Tuning a minibinder against a Ramlibacter hemerythrin domain

The target is a hemerythrin domain-containing protein from Ramlibacter, and the sequence used here may be just one domain of it. The site is a mostly helical surface where aspartates and glutamates mix with histidines, lysines and a few nonpolar side chains.

Target sequence: MPQQDAITLLDDDHKKVEQLFQDYEKESDRGRKDHIARTIFAELMVHTQIEEEIYYPAFRQKAKDKEALEDAKHEHQEAKQLIRQMESGGVQDAKMKELKKLIEHHVSDERETMFPESRQAGMDLDELGKRLAQRKHELMEHQTV

The starting design, a 63-residue minibinder: QLDETERALLEAIEKLEEAIREAEEAEEAGSQDYVVKKFTVRAQRRKVRKAYEAYKEARKEAQ

Co-folded model of the target and the binder:
Amino acid sequence: MPQQDAITLLDDDHKKVEQLFQDYEKESDRGRKDHIARTIFAELMVHTQIEEEIYYPAFRQKAKDKEALEDAKHEHQEAKQLIRQMESGGVQDAKMKELKKLIEHHVSDERETMFPESRQAGMDLDELGKRLAQRKHELMEHQTV
Amino acid sequence: QLDETERALLEAIEKLEEAIREAEEAEEAGSQDYVVKKFTVRAQRRKVRKAYEAYKEARKEAQ
Repeated sequence: MPQQDAITLLDDDHKKVEQLFQDYEKESDRGRKDHIARTIFAELMVHTQIEEEIYYPAFRQKAKDKEALEDAKHEHQEAKQLIRQMESGGVQDAKMKELKKLIEHHVSDERETMFPESRQAGMDLDELGKRLAQRKHELMEHQTV
Repeated sequence: QLDETERALLEAIEKLEEAIREAEEAEEAGSQDYVVKKFTVRAQRRKVRKAYEAYKEARKEAQ
């Protein structure tokens, strides 16, 4: 199977989460909405972790836009806070809308800034893609849901 | 090229000012959108900085 580069892998995660948010909004059954939301939480927790462990350090090493990187990390923190609130207090449509808007901004900013700069900075995106895929696989096995 | 970068810079500045107004309005209203609008202001500020650097480079090349 051909190996995806880092940007393709990360952006495929973004597309999957975007579709899950659409599925959440179309669903009327509360049990199914809860299931979709928890799937979103799991996907986002894995996605943010592989970015923070592998992609962001490589970006910091090769690329120039430190402010975009720090903003992306803060956006991760805000997203994780919303997820924790819903994991403890229950899934709420209003918080899911807030999470969706935050993720939409985060994804758009990465596509417009960090991803193009990663290609221009000469980062080894094929090697990073292998590392990201391996780490994602490990994290998904620990979740088993 | 110089005219295009100057126009892009001015447009970016206008968008930043709009983003700031929207964030201030959300803060005053107690809107949950305030957090996302603050991130939007930060992203637009970065775009202004990049547009300014492009303008400065185009100005050097025109001299």

Every structure here is a computed model, and every binding outcome is a prediction rather than a measurement.

The binder meets the target with its second helix, where all the swaps fall. At one end, binder Q32, D33, V35 and V36 face target E78, E98, K101 and L102. Binder F39 sits in the middle, and beyond it R42, R46, K47, R49 and K50 face acidic target residues. Each trial starts from the best design so far and is compared with it.

Trial 1 is V36→E/K50→I, and the predicted binding call is a large loss. Binder V36 had rested against target K101 and L102, while K50 formed a salt bridge, a pairing of opposite charges, with target D65. The variant cannot be placed reliably on the target. Putting a charge at a nonpolar contact could be costly, as could removing the bridge, but the effects cannot be separated.

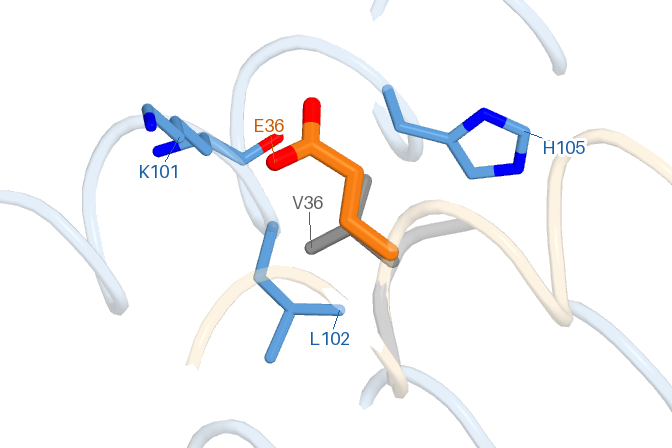
V36→E laid onto the earlier pose near target K101, L102 and H105, with the old side chain gray, the new one orange and target residues blue. Each close-up shows one of several predicted models, with close polar atoms joined by dashes; some don't hold up in repeat predictions, and the text doesn't count them.

Trial 2, Q32→K/R46→N, brings a large decrease in predicted binding. Binder Q32 had touched target E98. Binder R46 had lain across target E67 and A68 and bridged to D71 and D109. Asparagine is short and neutral, so it cannot supply those bridges. That may be why no dependable pose emerges, though Q32→K could contribute.

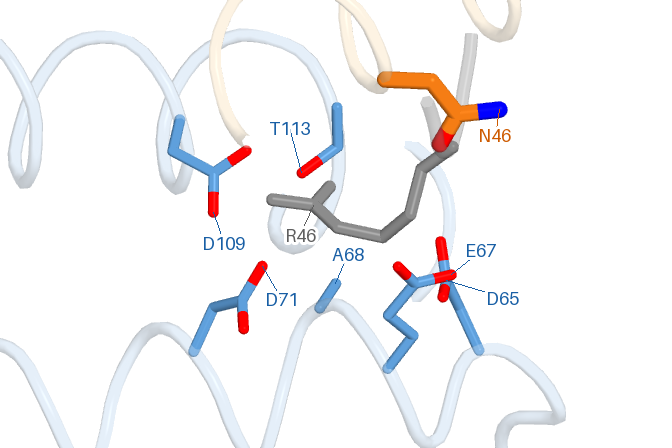
R46→N with target residues including E67, A68, D71 and D109.

In trial 3, the variant R46→Y shows a large loss of predicted affinity. Its placement is again uncertain, and this time position 46 alone is responsible. Tyrosine offers bulk and a hydroxyl but no positive charge, which suggests that size cannot replace arginine's pairing with target D71 and D109.

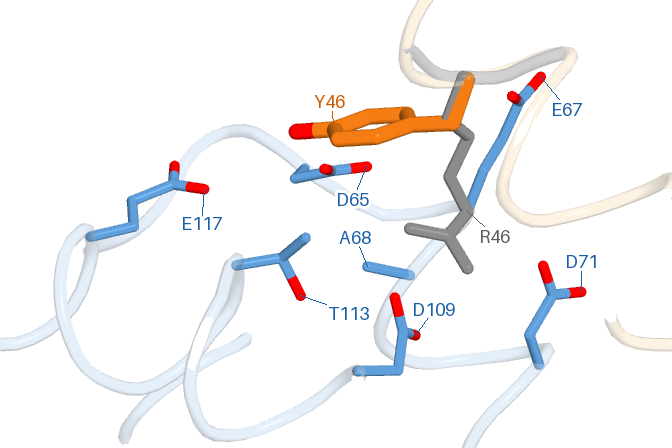
R46→Y laid onto the earlier pose near target E67, A68, D71 and D109.

Trial 4, D33→Q/R46→K, sums up as a large predicted setback. Glutamine removes the charge that binder D33 had paired with target K101, while lysine keeps a positive charge at 46 but changes its shape and reach. The model finds no convincing arrangement, and either swap could be the cause.

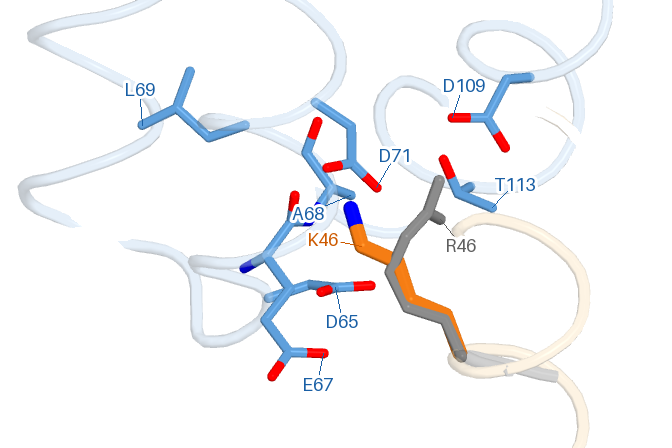
R46→K laid onto the earlier pose near target E67, A68, D71 and D109.

For trial 5, Q32→R/V35→T, the computed binding call is a gain. Where glutamine simply touched target E98, binder R32 adds a salt bridge to it and also reaches target A94, although it comes near the like charge of target K95. Binder T35 leans on target E78 much as valine did. The new bridge is a plausible explanation, but neither swap is tested alone. Both carry forward into the best design so far.

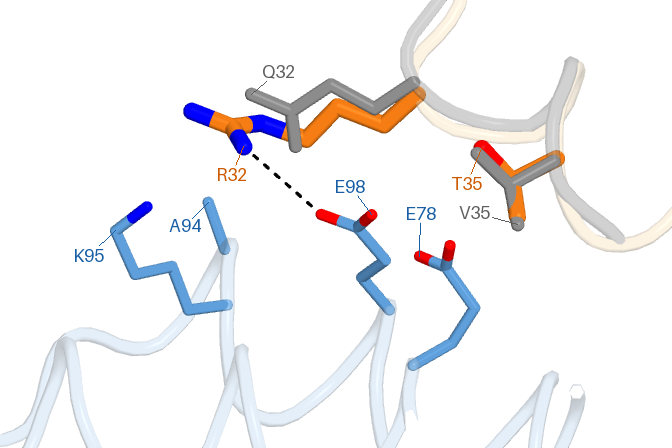
Q32→R/V35→T with target E78, A94, K95 and E98.

Trial 6, A43→S, leaves predicted binding about unchanged. The binder's alanine only grazes target H105 and D109, and serine does the same. Its added hydroxyl seems to find nothing useful to do, so A43 stays.

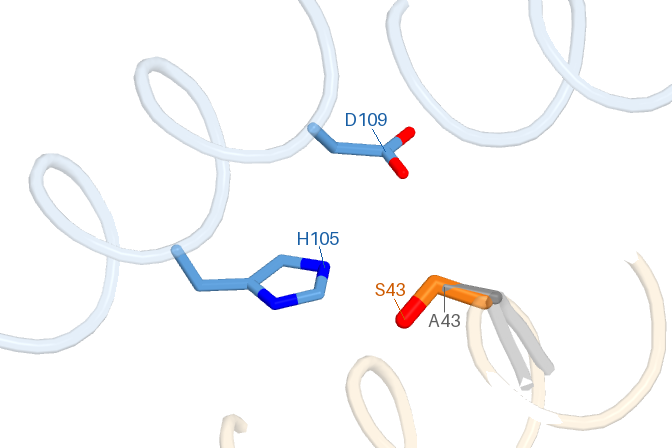
A43→S with target H105 and D109.

In trial 7, the variant D33→L/F39→L loses predicted affinity. Binder L33 lies against target E98 and K101, but the salt bridge to K101 is gone. Binder F39 had nestled among target H74, E75, E78, L102 and H105, which the smaller leucine only brushes. Elsewhere, binder T35 loses touch with target E78, and K47 gains a bridge to target D109. The missing charge and the looser fit may both matter.

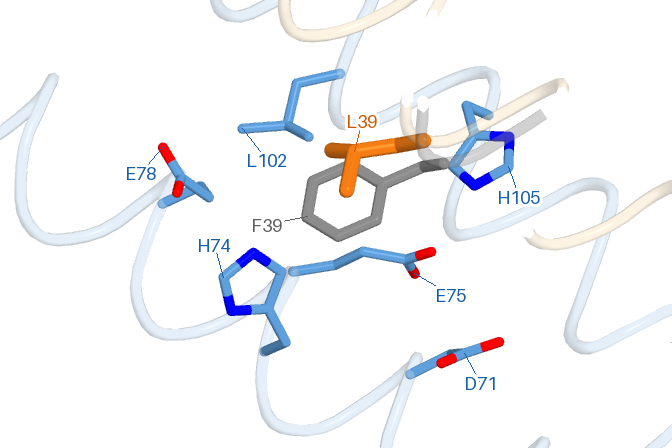
F39→L with target H74, E75, E78, L102 and H105.

Trial 8, F39→Q, amounts to a large predicted setback. A flexible, polar amide replaces the flat ring, and no trustworthy pose remains. The target's H74, L102 and H105, along with the carbon stems of E75 and E78, probably favor a broad nonpolar face despite the surrounding charge.

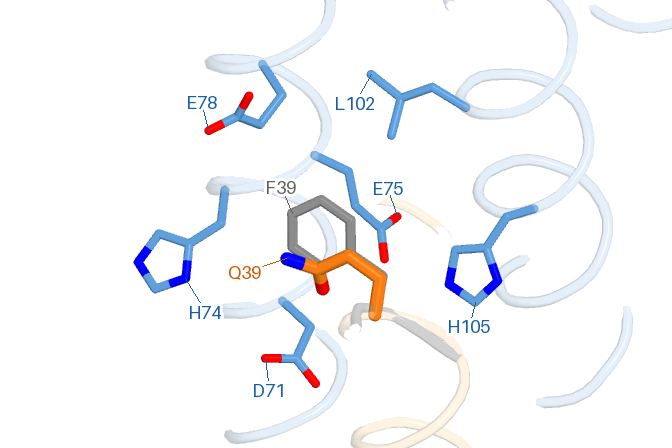
F39→Q laid onto the earlier pose near target H74, E75, E78, L102 and H105.

Trial 9 is R46→K alone, and the predicted call is a large loss. Even with binder D33 intact, the complex cannot be modeled with confidence, so positive charge at 46 is evidently not enough. Arginine ends in a wide, flat group that donates hydrogen bonds in several directions. It may span target D71 and D109 in a way that lysine's compact amine cannot.

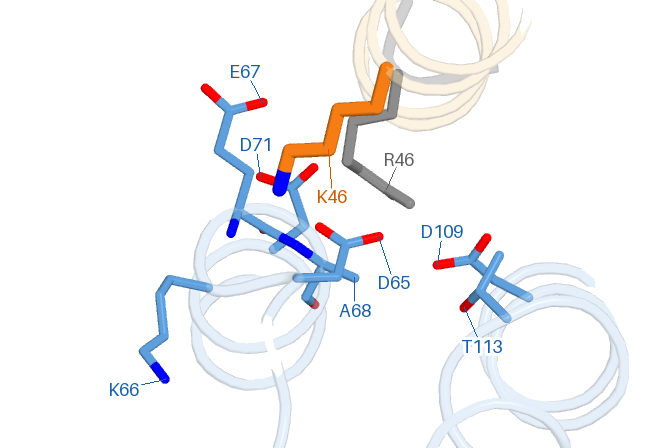
R46→K laid onto the earlier pose near target E67, A68, D71 and D109.

Trial 10, T40→V, brings an increase in predicted binding. The binder's threonine had only skimmed target H105, whereas valine settles against it. The side chains are nearly the same shape, with a methyl replacing a hydroxyl, so the benefit likely comes from offering the histidine ring a more nonpolar surface. V40 joins R32 and T35 in the best design so far.

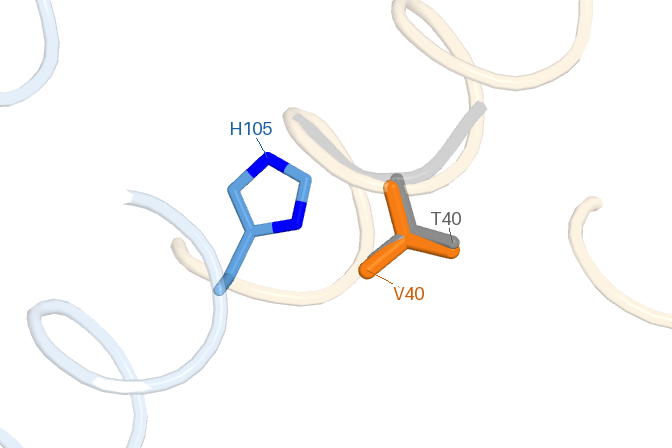
T40→V with target H105.

In trial 11, the variant F39→L/A43→Q shows a loss of predicted affinity. Binder L39 keeps contact with target E75 and H105 but gives up H74, E78 and L102. Binder Q43 reaches target H105 and D109, hydrogen bonding to the latter, while binder T35 picks up target L102 and R42 picks up target H74. These additions apparently fail to make up for the ring, though the effect of Q43 alone is unknown.

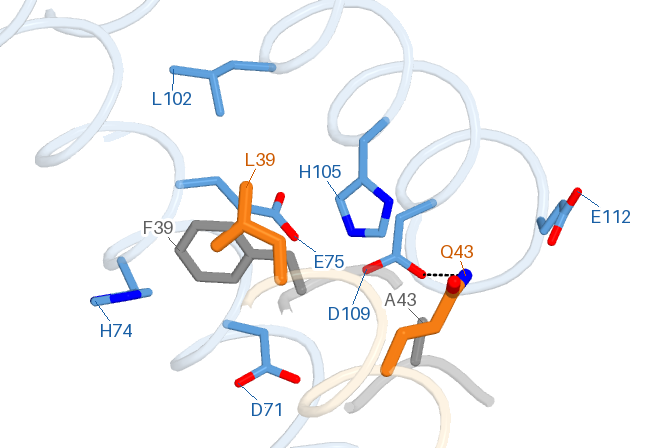
F39→L/A43→Q with target H74, E75, L102, H105 and D109.

Trial 12, K47→Y, comes out as a roughly neutral change in the prediction. The binder trades its salt bridge with target E112 for a hydrogen bond to D109 and contact with T113. Meanwhile, binder V36 and F39 lose their contact with target H105. The gains and losses seem to cancel, and K47 stays.

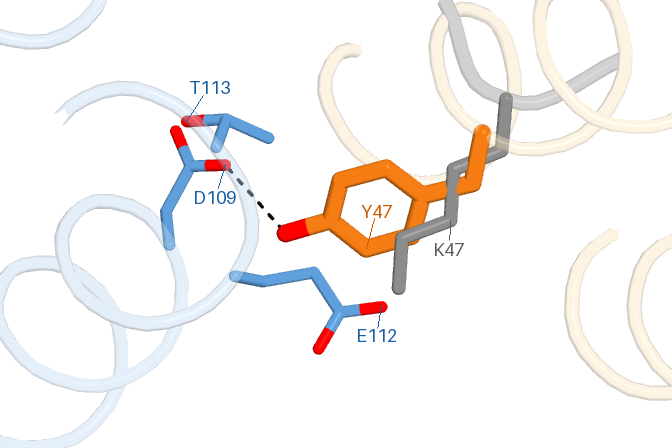
K47→Y with target D109, E112 and T113.

For trial 13, R32→V/V40→M, the modeled binding call is a loss. Binder V32 still touches target E98 but has neither the salt bridge nor the reach to A94. Binder M40 rests on target H105, as valine did. Losing the bridge may outweigh any relief from target K95's nearby charge, although the longer, more flexible methionine could carry its own cost.

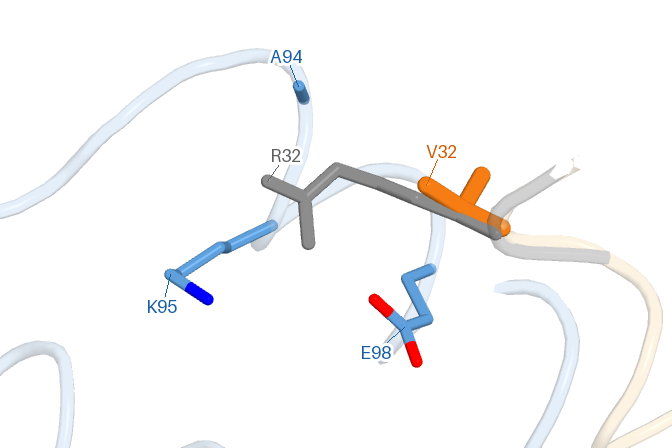
R32→V with target A94, K95 and E98.

Trial 14, F39→Y/R46→Y, produces a large decrease in predicted binding. The binder moves to a different surface. Its Y39 now lies against target F41, A42, M45, I83 and E87, and its Y46 meets target D34, H35 and R38, with a hydrogen bond to D34. Since R46→Y was already very damaging alone, this says little about whether the original site would accept tyrosine at 39.

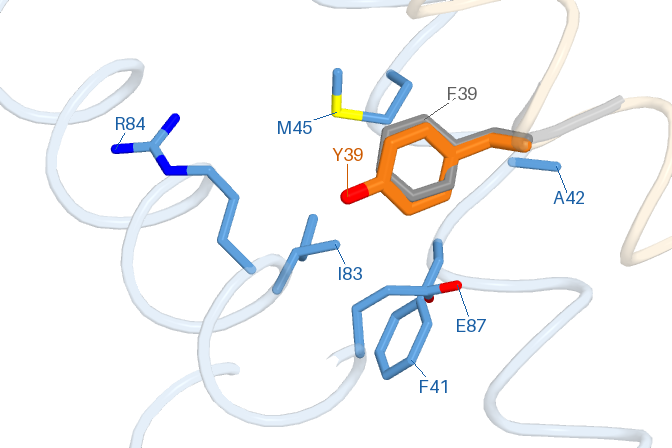
F39→Y, with the old binder laid onto the new pose, near target F41, A42, M45, I83 and E87.

In trial 15, the variant D33→V loses predicted affinity. Valine keeps the contact with target K101 but cannot pair with its charge. Binder R32 also slips off target A94 and V36 off target H105, while R42 gains a bridge to target E67. This single swap suggests that aspartate's charge helps seat this end of the helix.

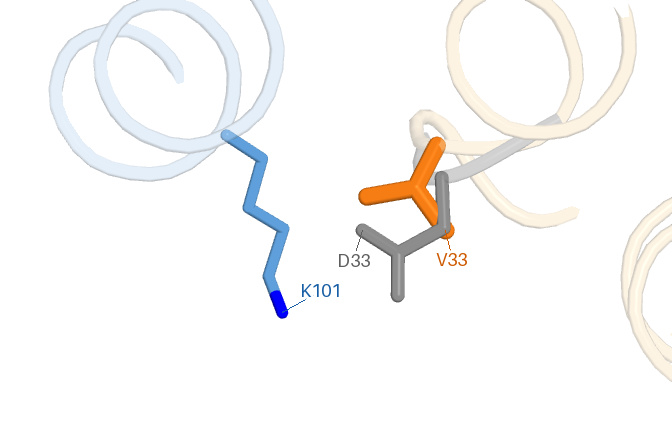
D33→V with target K101.

Trial 16, F39→E, is a large predicted setback. No reliable pose is found. Glutamate removes the ring and, in the earlier arrangement, would put a negative charge beside target E75 and E78. Repulsion may add to the damage, but neutral glutamine also fared very badly, so lost nonpolar contact could be explanation enough.

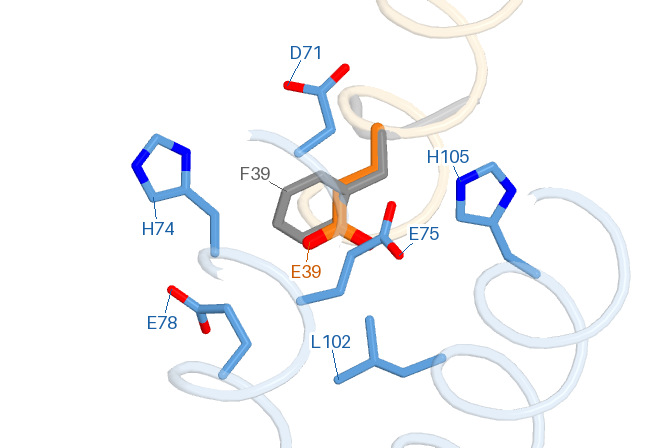
F39→E laid onto the earlier pose near target H74, E75, E78, L102 and H105.

For trial 17, R42→G/R49→G, the predicted call is a large loss. Binder R42 had lain against target D71 and paired with its charge, and R49 had bridged to target E67. Now G42 hardly reaches D71, and G49 makes no lasting contact. Glycine also tends to destabilize helices, so the cost may reflect both missing bridges and a floppier backbone, with each position's share unresolved.

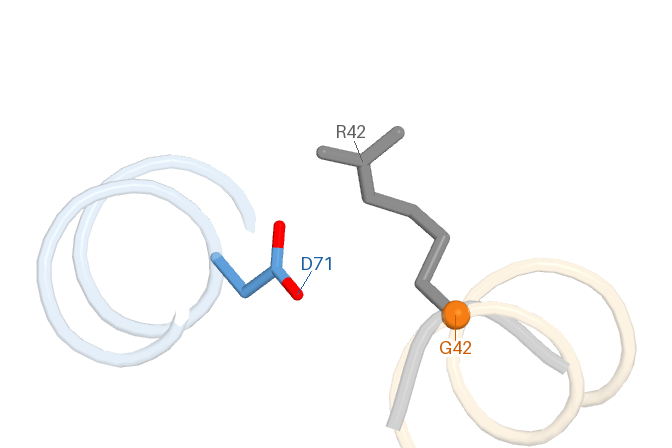
R42→G with target D71.

Trial 18 repeats F39→Q, now with V40 present, and predicted binding again shows a large decrease. As before, the variant has no dependable placement. The neighboring valine's contact with target H105 apparently cannot compensate for removing the ring.

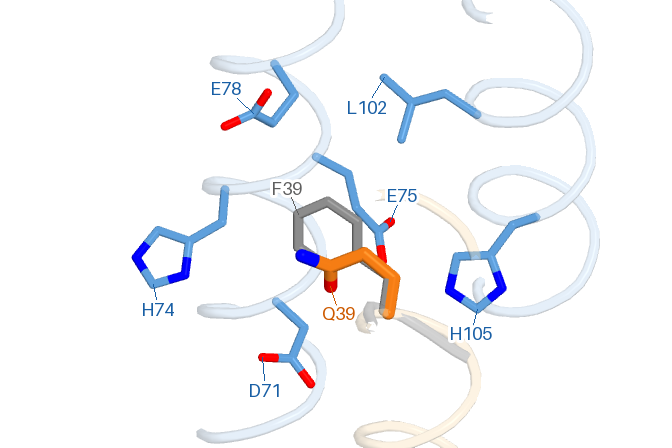
F39→Q laid onto the earlier pose near target H74, E75, E78, L102 and H105.

The best design overall is the one from trial 10, carrying Q32→R/V35→T/T40→V. It is predicted to bind far better than the starting design, and its interface is modeled with confidence.

Final sequence: QLDETERALLEAIEKLEEAIREAEEAEEAGSRDYTVKKFVVRAQRRKVRKAYEAYKEARKEAQ

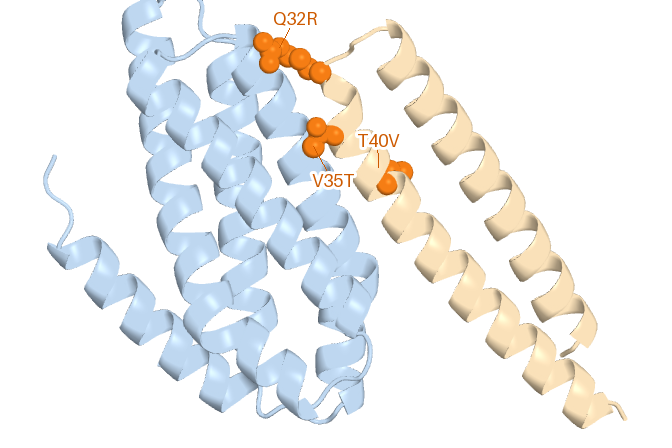
The whole final complex, with the target pale blue, the binder pale orange and the side chains that differ from the start as orange spheres.

Against this target, the predictions favor a helix with a nonpolar center and matched charges on either side. Binder positions 39 and 46 most clearly carry the interface. Position 39 wants phenylalanine among target H74, E75, E78, L102 and H105. Position 46 wants arginine bridging target D71 and D109, and even lysine is no substitute. Beside the ring, valine is favored over threonine at 40, against target H105, and the best design keeps V36 against target K101, L102 and H105.

Around that center, the predictions favor aspartate at 33 facing target K101. They also favor arginine at 32 facing target E98 together with threonine at 35, and arginines at 42 and 49 facing target D71 and E67, though that evidence comes from paired swaps. Binder K50 keeps its bridge to target D65 but is never tested alone. Positions 43 and 47 have some latitude, accepting serine and tyrosine respectively with little predicted change. The swaps to avoid are those that make 39 smaller or polar, replace R46, remove the charge at 33, or turn the arginines at 42 and 49 into glycines.